The target is a glyoxalase from Tenacibaculum. Its binding site combines an N-terminal stretch, largely loop and rich in nonpolar side chains, with neighboring helices that present mostly polar and charged groups.

Target sequence: MISKKDIRPELNLSSLTPDENFQNKVLRPILKLQHDILILTFKNWSTKQKIKLTDINKDNFRELLEKSFSRNIVIRNLILGITIGQFTSEEFLVYQKNASEYNRRIFTMAKQRLFDSFDEIKKDNNS

The starting design is a three-helix minibinder of 65 residues: SIVSLKELEKSFKKLAKNYALTPQQTKAFYKVLMKLIKKVGGIVTKKEKKEIMEILNDLMKEFFN

In silico complex, binder last:
Amino acid sequence: MISKKDIRPELNLSSLTPDENFQNKVLRPILKLQHDILILTFKNWSTKQKIKLTDINKDNFRELLEKSFSRNIVIRNLILGITIGQFTSEEFLVYQKNASEYNRRIFTMAKQRLFDSFDEIKKDNNS
Amino acid sequence: SIVSLKELEKSFKKLAKNYALTPQQTKAFYKVLMKLIKKVGGIVTKKEKKEIMEILNDLMKEFFN
Repeated sequence: MISKKDIRPELNLSSLTPDENFQNKVLRPILKLQHDILILTFKNWSTKQKIKLTDINKDNFRELLEKSFSRNIVIRNLILGITIGQFTSEEFLVYQKNASEYNRRIFTMAKQRLFDSFDEIKKDNNS
Repeated sequence: SIVSLKELEKSFKKLAKNYALTPQQTKAFYKVLMKLIKKVGGIVTKKEKKEIMEILNDLMKEFFN
């Protein structure tokens, strides 16, 4: 049996590129702040798409997330709005200089946050 | 059923990409992967692969939570 306490990584965050710094100091904290709204937004969108989340397994949920964020402009724009809406004006100016790249990072992190919330999302008894 | 190092590394790289790890973070978590492989005796079964990847996922989730 393997204990997580014995193997925790040694992380040194003293050297980040500007894009890594924005991702980790602005984008991640906002996605954490917006955790509940991300879940509610995704569930509401799924309902409007007639997607049944009951009885879905993790592999199918991962596939659903990948397809949704790659093929659907509506869910992508909703997630962007949830994130961008929390920027200061100064953060928005940084964002717009590299918006395409930051959008990709937002989608990557939002998808993983939703995936990690699988049990929370699946447990909805309002089929 | 024995899982190769290449298969473990492929699964690790996918997980690191899913968490948008920096190269420095990726290197740090790769060291954790190597420690886990050593703890199970260097030869990894499919069951042990699932356990190792779940531990890595939980550590990444905890780091960014």

All structures here are computed, and their effects on binding are predictions that no experiment has checked. Each step makes a replacement in the parent, meaning the best design so far.

Step 1. Binder Phe64, near the end of helix 3, rests against target Arg28. What does Phe64→Arg do?

Prediction: A loss, so Phe64 stays. The variant has no reliably modeled position on the target, which leaves no new contacts to inspect. Plausibly, an aromatic ring lies comfortably along Arg28, whereas another positive charge is repelled.

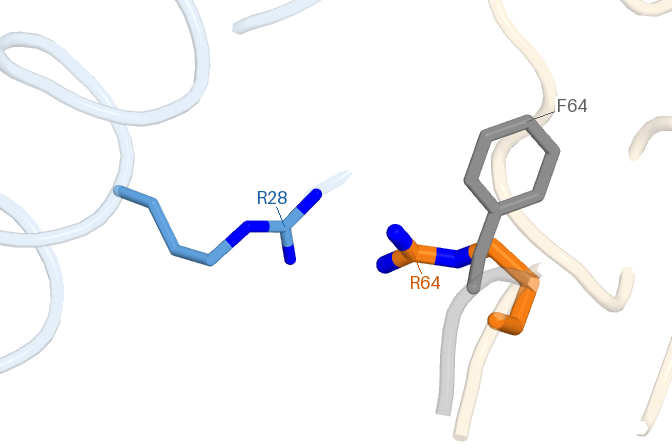
Phe64→Arg beside target Arg28, with the old side chain in gray, the new one in orange and target residues in blue. Only one of the repeated predictions is pictured each time, with dashes for its possible hydrogen bonds; the text counts only contacts that most of the models share.

Step 2. Binder Tyr19, in helix 1, lies against target Gln112 and hydrogen-bonds to Asp116, while its backbone bonds to Arg28. How does Tyr19→Asn fare?

Prediction: Binding is expected to weaken, and the parent is kept. How the variant docks is uncertain. Asparagine can form hydrogen bonds, but it is probably too short to cover Gln112 and reach Asp116.

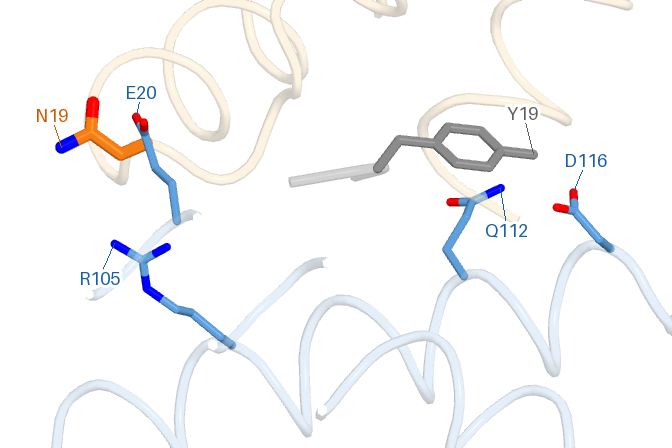
Tyr19→Asn, laid onto the parent's pose, with target Glu20, Arg105, Gln112 and Asp116.

Step 3. What about Tyr19→Asp, which puts an acid in place of the same ring beside target Gln112 and Asp116?

Prediction: This is also a loss, and Tyr19 remains. No dependable pose emerges. Aspartate is as short as asparagine, and its negative charge may be unwelcome near target Asp116.

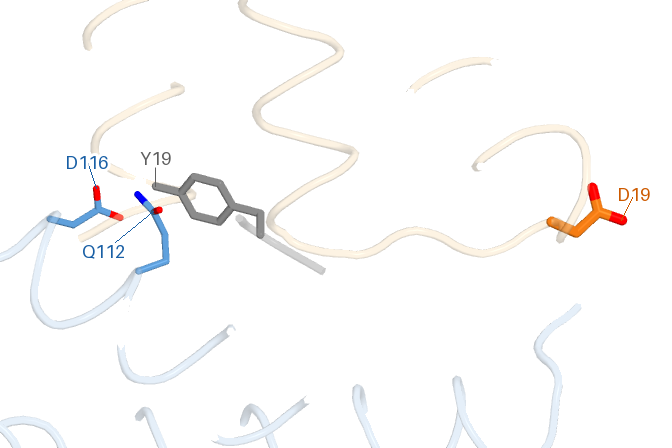
Tyr19→Asp, superimposed on the parent's pose, with target Gln112 and Asp116.

Step 4. Binder Asn18, also in helix 1, touches target Gln112. What follows from Asn18→Glu?

Prediction: The replacement brings a loss and is dropped. The complex cannot be modeled with confidence, so contacts offer no explanation. A longer, charged side chain may simply fit less well beside Gln112.

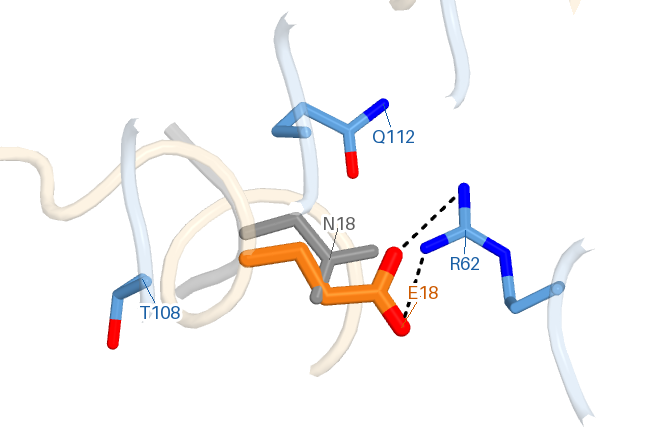
Asn18→Glu with target Arg62, Thr108 and Gln112.

Step 5. Binder Ala20, in the loop after helix 1, hydrogen-bonds through its backbone to target Gln23 and Arg28. Does Ala20→Gly change anything?

Prediction: A loss, and alanine is retained. The binder's placement is unresolved. Glycine has the same backbone bonding groups, but removing the methyl group adds flexibility, which could make them harder to hold in position.

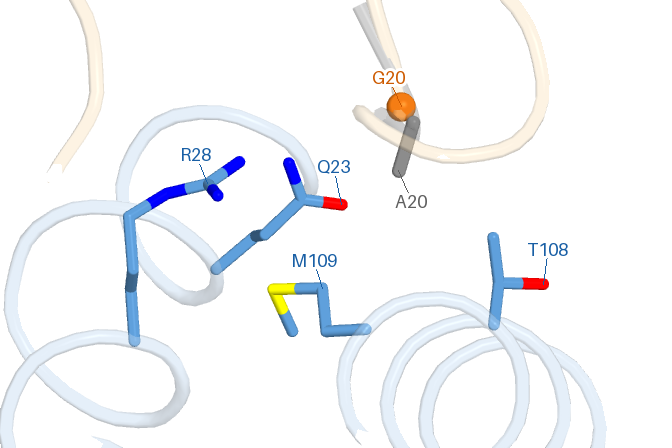
Ala20→Gly with target Gln23, Arg28, Thr108 and Met109.

Step 6. In the same loop, binder Thr22 sits against target Glu20. What is the effect of Thr22→Asn?

Prediction: Modeled binding suffers a loss, leaving the starting design as the parent. There is no trustworthy pose to examine. One possibility is that threonine, which branches close to the backbone, shapes and packs this loop better than the more polar asparagine.

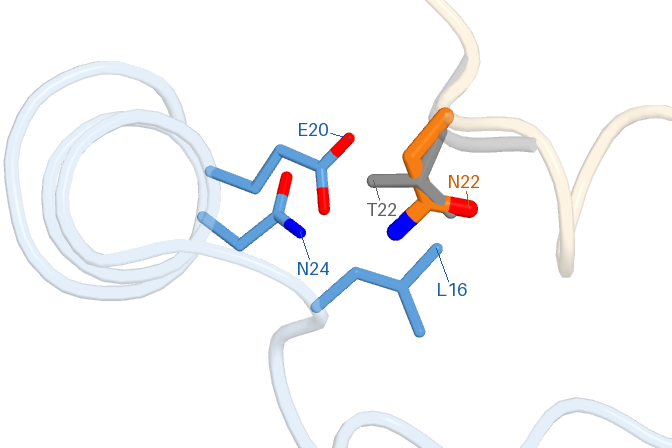
Thr22→Asn with target Leu16, Glu20 and Asn24.

Step 7. Binder Glu51, in helix 3, has no consistent contact with the target. What happens with Glu51→Trp?

Prediction: A gain, and this variant becomes the parent. Trp51 lies against target Ile2. Elsewhere, binder Tyr19 adds a hydrogen bond to target Gln112, and binder Phe63 now meets target Arg8 and Pro9. The broad indole ring probably gives the nonpolar N-terminus a surface that glutamate cannot offer, and securing this edge may help the rest of the interface settle.

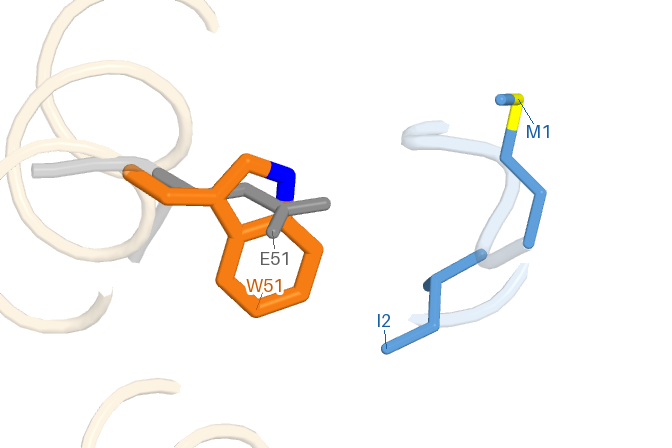
Glu51→Trp with target Met1 and Ile2.

Step 8. In this parent, binder Leu36 in helix 2 contacts target Ile7. How does Leu36→Phe compare?

Prediction: Essentially no change, so leucine stays. Phe36 finds no lasting contact, and binder Val32 and Leu59 also part from target Ile7. These contact changes do not explain why the outcome holds level.

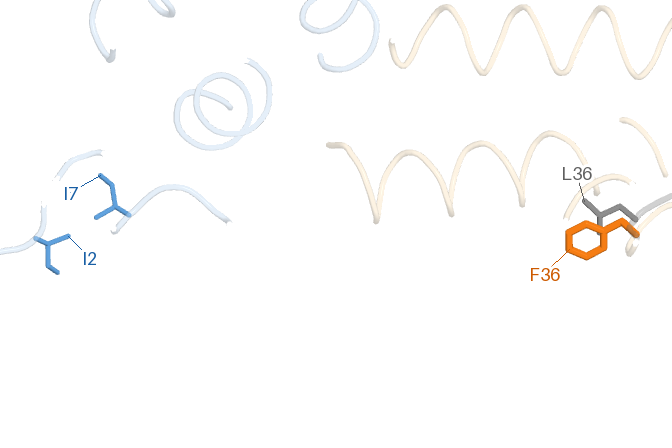
Leu36→Phe with target Ile2 and Ile7.

Step 9. Binder Gln24, early in helix 2, only grazes target Leu13. What does Gln24→Phe bring?

Prediction: The result is a loss, and the parent stands. Phe24 merely brushes target Leu11. Binder Ala28 picks up Leu11 and the backbone of binder Asn65 bonds to target Lys32, but binder Phe29 loses Leu11, and binder Phe63 loses target Arg8 and Pro9. The new ring seems to disturb existing aromatic packing while contributing little of its own.

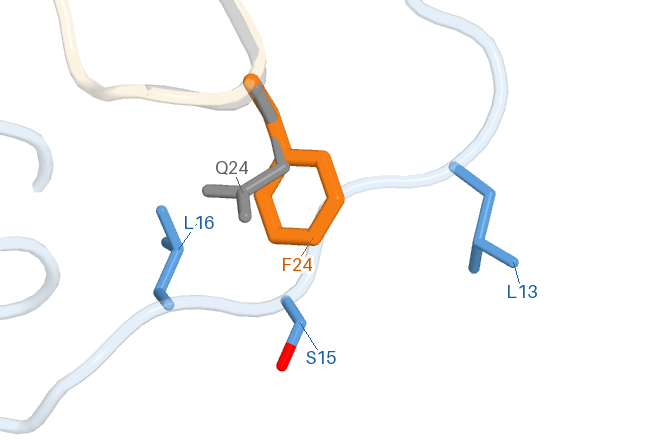
Gln24→Phe with target Leu13, Ser15 and Leu16.

Step 10. Binder Glu62, in helix 3, makes no persistent target contact in this parent. What comes of Glu62→Gly?

Prediction: A loss, so Glu62 is kept. The variant does not settle into a convincing pose. Glycine may loosen the helix just before binder Phe63 and Phe64, and it also removes a negative charge near target Arg8.

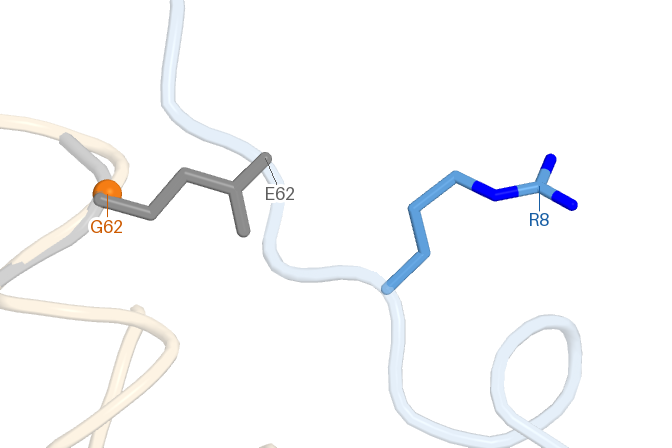
Glu62→Gly with target Arg8.

Step 11. Binder Tyr19 now hydrogen-bonds to target Gln112 and Asp116, still lying against Gln112 and bonding to Arg28 through its backbone. What is the outcome of Tyr19→Ala?

Prediction: A large loss, and tyrosine stays. No bound arrangement is well supported. Since asparagine, aspartate and alanine all fall short here, the position likely depends on tyrosine's combination of reach, ring surface and hydroxyl group.

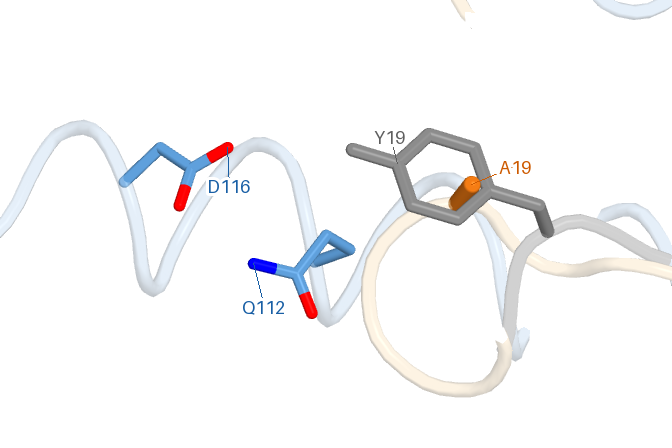
Tyr19→Ala with target Gln112 and Asp116.

Step 12. Binder Thr22 still rests on target Glu20. How does the design respond to Thr22→Ile?

Prediction: It shows a gain, and Ile22 joins Trp51 in the parent. Isoleucine keeps the Glu20 contact. Nearby, binder Gln24 gains a hydrogen bond to the backbone of target Ser14, and binder Gln25 comes against target Leu13. Isoleucine preserves threonine's branching and adds nonpolar surface. Together with the earlier loss for asparagine, this suggests that a branched, nonpolar residue helps seat the start of helix 2.

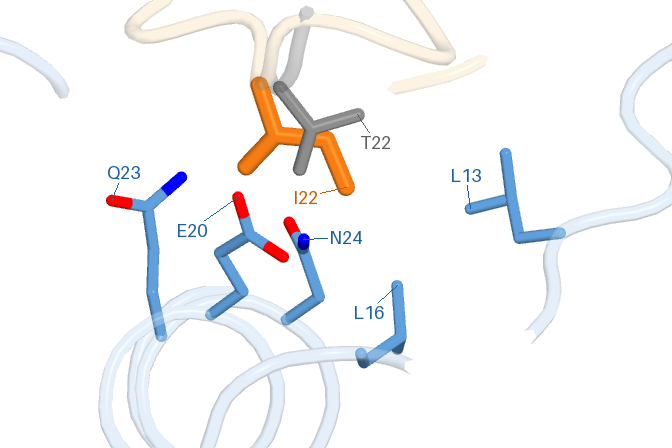
Thr22→Ile with target Leu13, Leu16, Glu20, Gln23 and Asn24.

Step 13. Binder Gln25, in helix 2, now lies along target Leu13. What difference does Gln25→Glu make?

Prediction: A gain, which carries Glu25 into the parent. It keeps the Leu13 contact and adds a hydrogen bond to target Asn24, while binder Phe64 reaches target Leu11. Glutamate has nearly the shape of glutamine, so it can plausibly pack the same way while accepting a hydrogen bond more strongly. The positive charge of nearby target Arg28 may help, although no salt bridge to it is modeled.

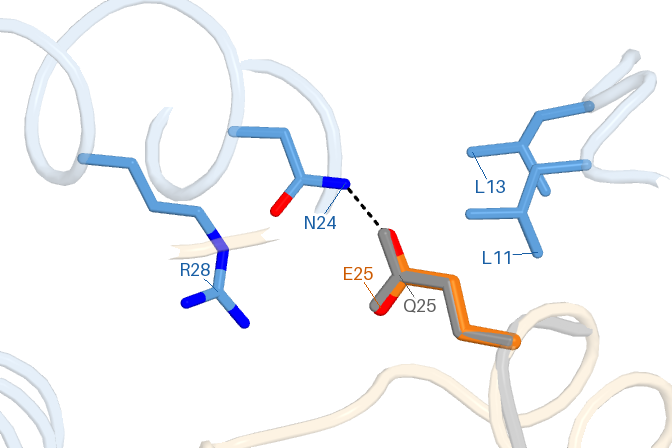
Gln25→Glu with target Leu11, Leu13, Asn24 and Arg28.

Step 14. Binder Gln24 now contacts target Leu13 and hydrogen-bonds to the backbone of Ser14. Where does Gln24→Ser lead?

Prediction: To a loss, so glutamine is retained. Ser24 only skims target Asn12. Binder Glu25 also loses target Leu13, and binder Phe64 loses target Leu11. Serine is polar but apparently too short to make glutamine's contacts. With phenylalanine also disfavored, the position seems to need both length and a polar tip.

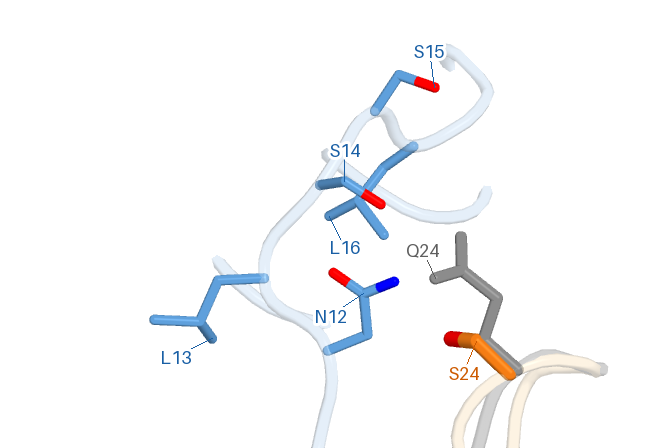
Gln24→Ser with the target loop from Asn12 to Leu16.

Step 15. Binder Glu25 touches target Leu13 and hydrogen-bonds to Asn24. What does Glu25→Ala do?

Prediction: The loss is large, and Glu25 stays. Ala25 makes only glancing contact with target Leu11, and binder Gln24 loses its hold on target Leu13 and Ser14. A methyl group supplies neither glutamate's reach nor its hydrogen bond, and the neighboring binder positions 24 and 25 appear to support each other.

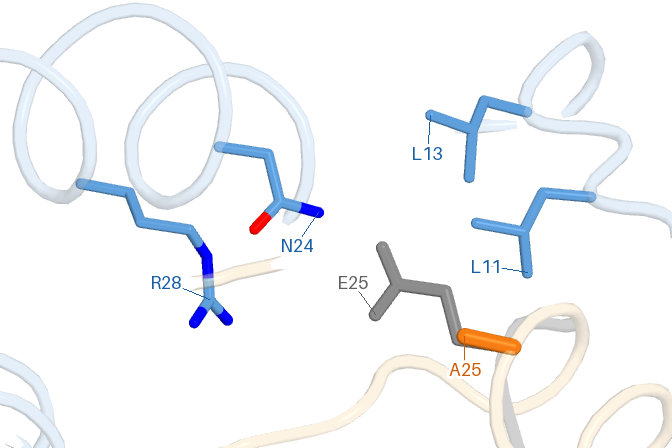
Glu25→Ala with target Leu11, Leu13, Asn24 and Arg28.

Step 16. Binder Leu59, in helix 3, presses against target Ile7. How does Leu59→Asn turn out?

Prediction: A loss, leaving the parent as it is. Asn59 hydrogen-bonds to the backbone of Ile7. Binder Glu25 and Ala28 gain contact with target Leu11, and the backbone of binder Phe64 bonds to target Arg113. However, binder Phe29 and Phe64 leave Leu11, and binder Phe63 leaves target Arg8. The new hydrogen bonds apparently do not make up for the disrupted packing.

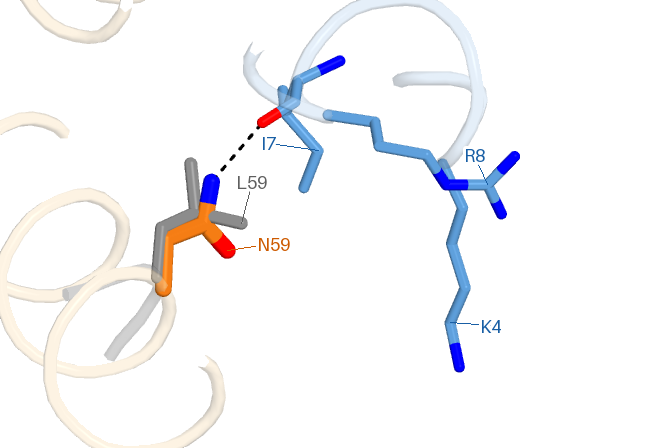
Leu59→Asn with target Lys4, Ile7 and Arg8.

Step 17. Binder Leu36 still contacts target Ile7. What follows from Leu36→Ala?

Prediction: Binding is expected to stay about the same, and the replacement is not adopted. Ala36 lightly brushes target Ile2 and Ile7, and binder Lys61 loses its hydrogen bond to the backbone of target Asp116. Leucine's bulk seems to contribute little here, perhaps because binder Val32 and Leu59 also cover Ile7.

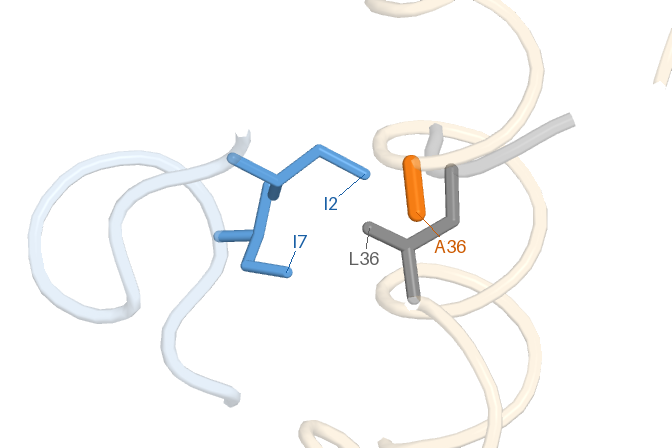
Leu36→Ala with target Ile2 and Ile7.

Step 18. With Ile22 and Glu25 now in the parent, and binder Leu36 against target Ile7, how does a repeat of Leu36→Phe fare?

Prediction: No appreciable change, so Leu36 remains. This time Phe36 meets target Ile2 and Ile7, while binder Trp51 reaches target Met1 and binder Ile55 reaches target Lys4. The added contacts bring no predicted gain, consistent with a position that tolerates nonpolar side chains of very different sizes.

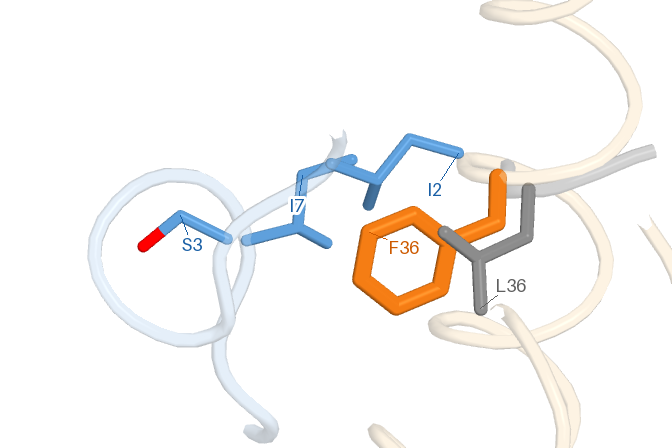
Leu36→Phe with target Ile2, Ser3 and Ile7.

The best design overall comes from step 13 and carries Thr22→Ile + Gln25→Glu + Glu51→Trp. It shows a large predicted gain over the start, and its interface is modeled with confidence.

Final sequence: SIVSLKELEKSFKKLAKNYALIPQETKAFYKVLMKLIKKVGGIVTKKEKKWIMEILNDLMKEFFN

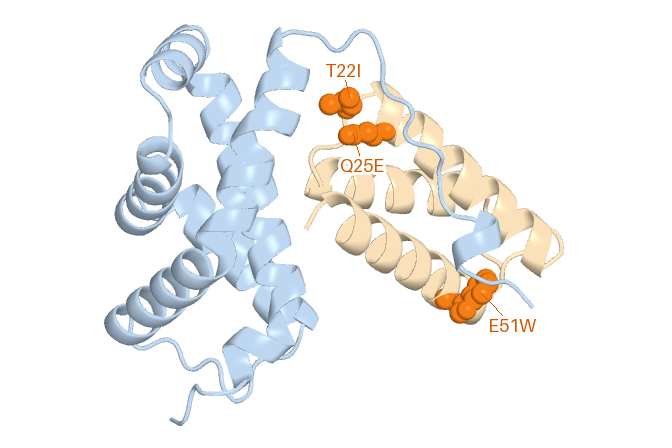
The whole final complex, with the target in pale blue, the binder in pale orange and the side chains that differ from the start as orange spheres.

Against the target's helices, the predictions favor well-placed polar groups on side chains long enough to pack as well. Binder position 19 calls for tyrosine, which reaches target Gln112 and Asp116, and position 25 for glutamate, which spans target Leu13 and Asn24. Alanine at either gives a large predicted loss. Between them, the models favor binder Ala20, whose backbone bonds to target Gln23 and Arg28, a branched, nonpolar Ile22 against target Glu20, and Gln24 reaching the backbone of target Ser14.

Along the target's N-terminal stretch, the predictions favor nonpolar and aromatic cover: binder Trp51 on target Ile2, Leu59 on target Ile7, and Phe64 on target Leu11 and the adjacent Arg28. Binder Phe29, Val32 and Phe63 complete this surface around target Pro9, though no step replaces them. Binder Glu62 is preferred to glycine and forms a salt bridge with target Arg8 in the final model. Position 36 is permissive, accepting alanine, leucine or phenylalanine about equally.

The predictions argue against glycine at binder positions 20 and 62, short side chains at 19, 24 and 25, asparagine at 22 and 59, glutamate at 18, phenylalanine at 24, and an arginine at 64 facing target Arg28. They favor replacements that add contact while preserving the aromatic packing and hydrogen bonds already in place.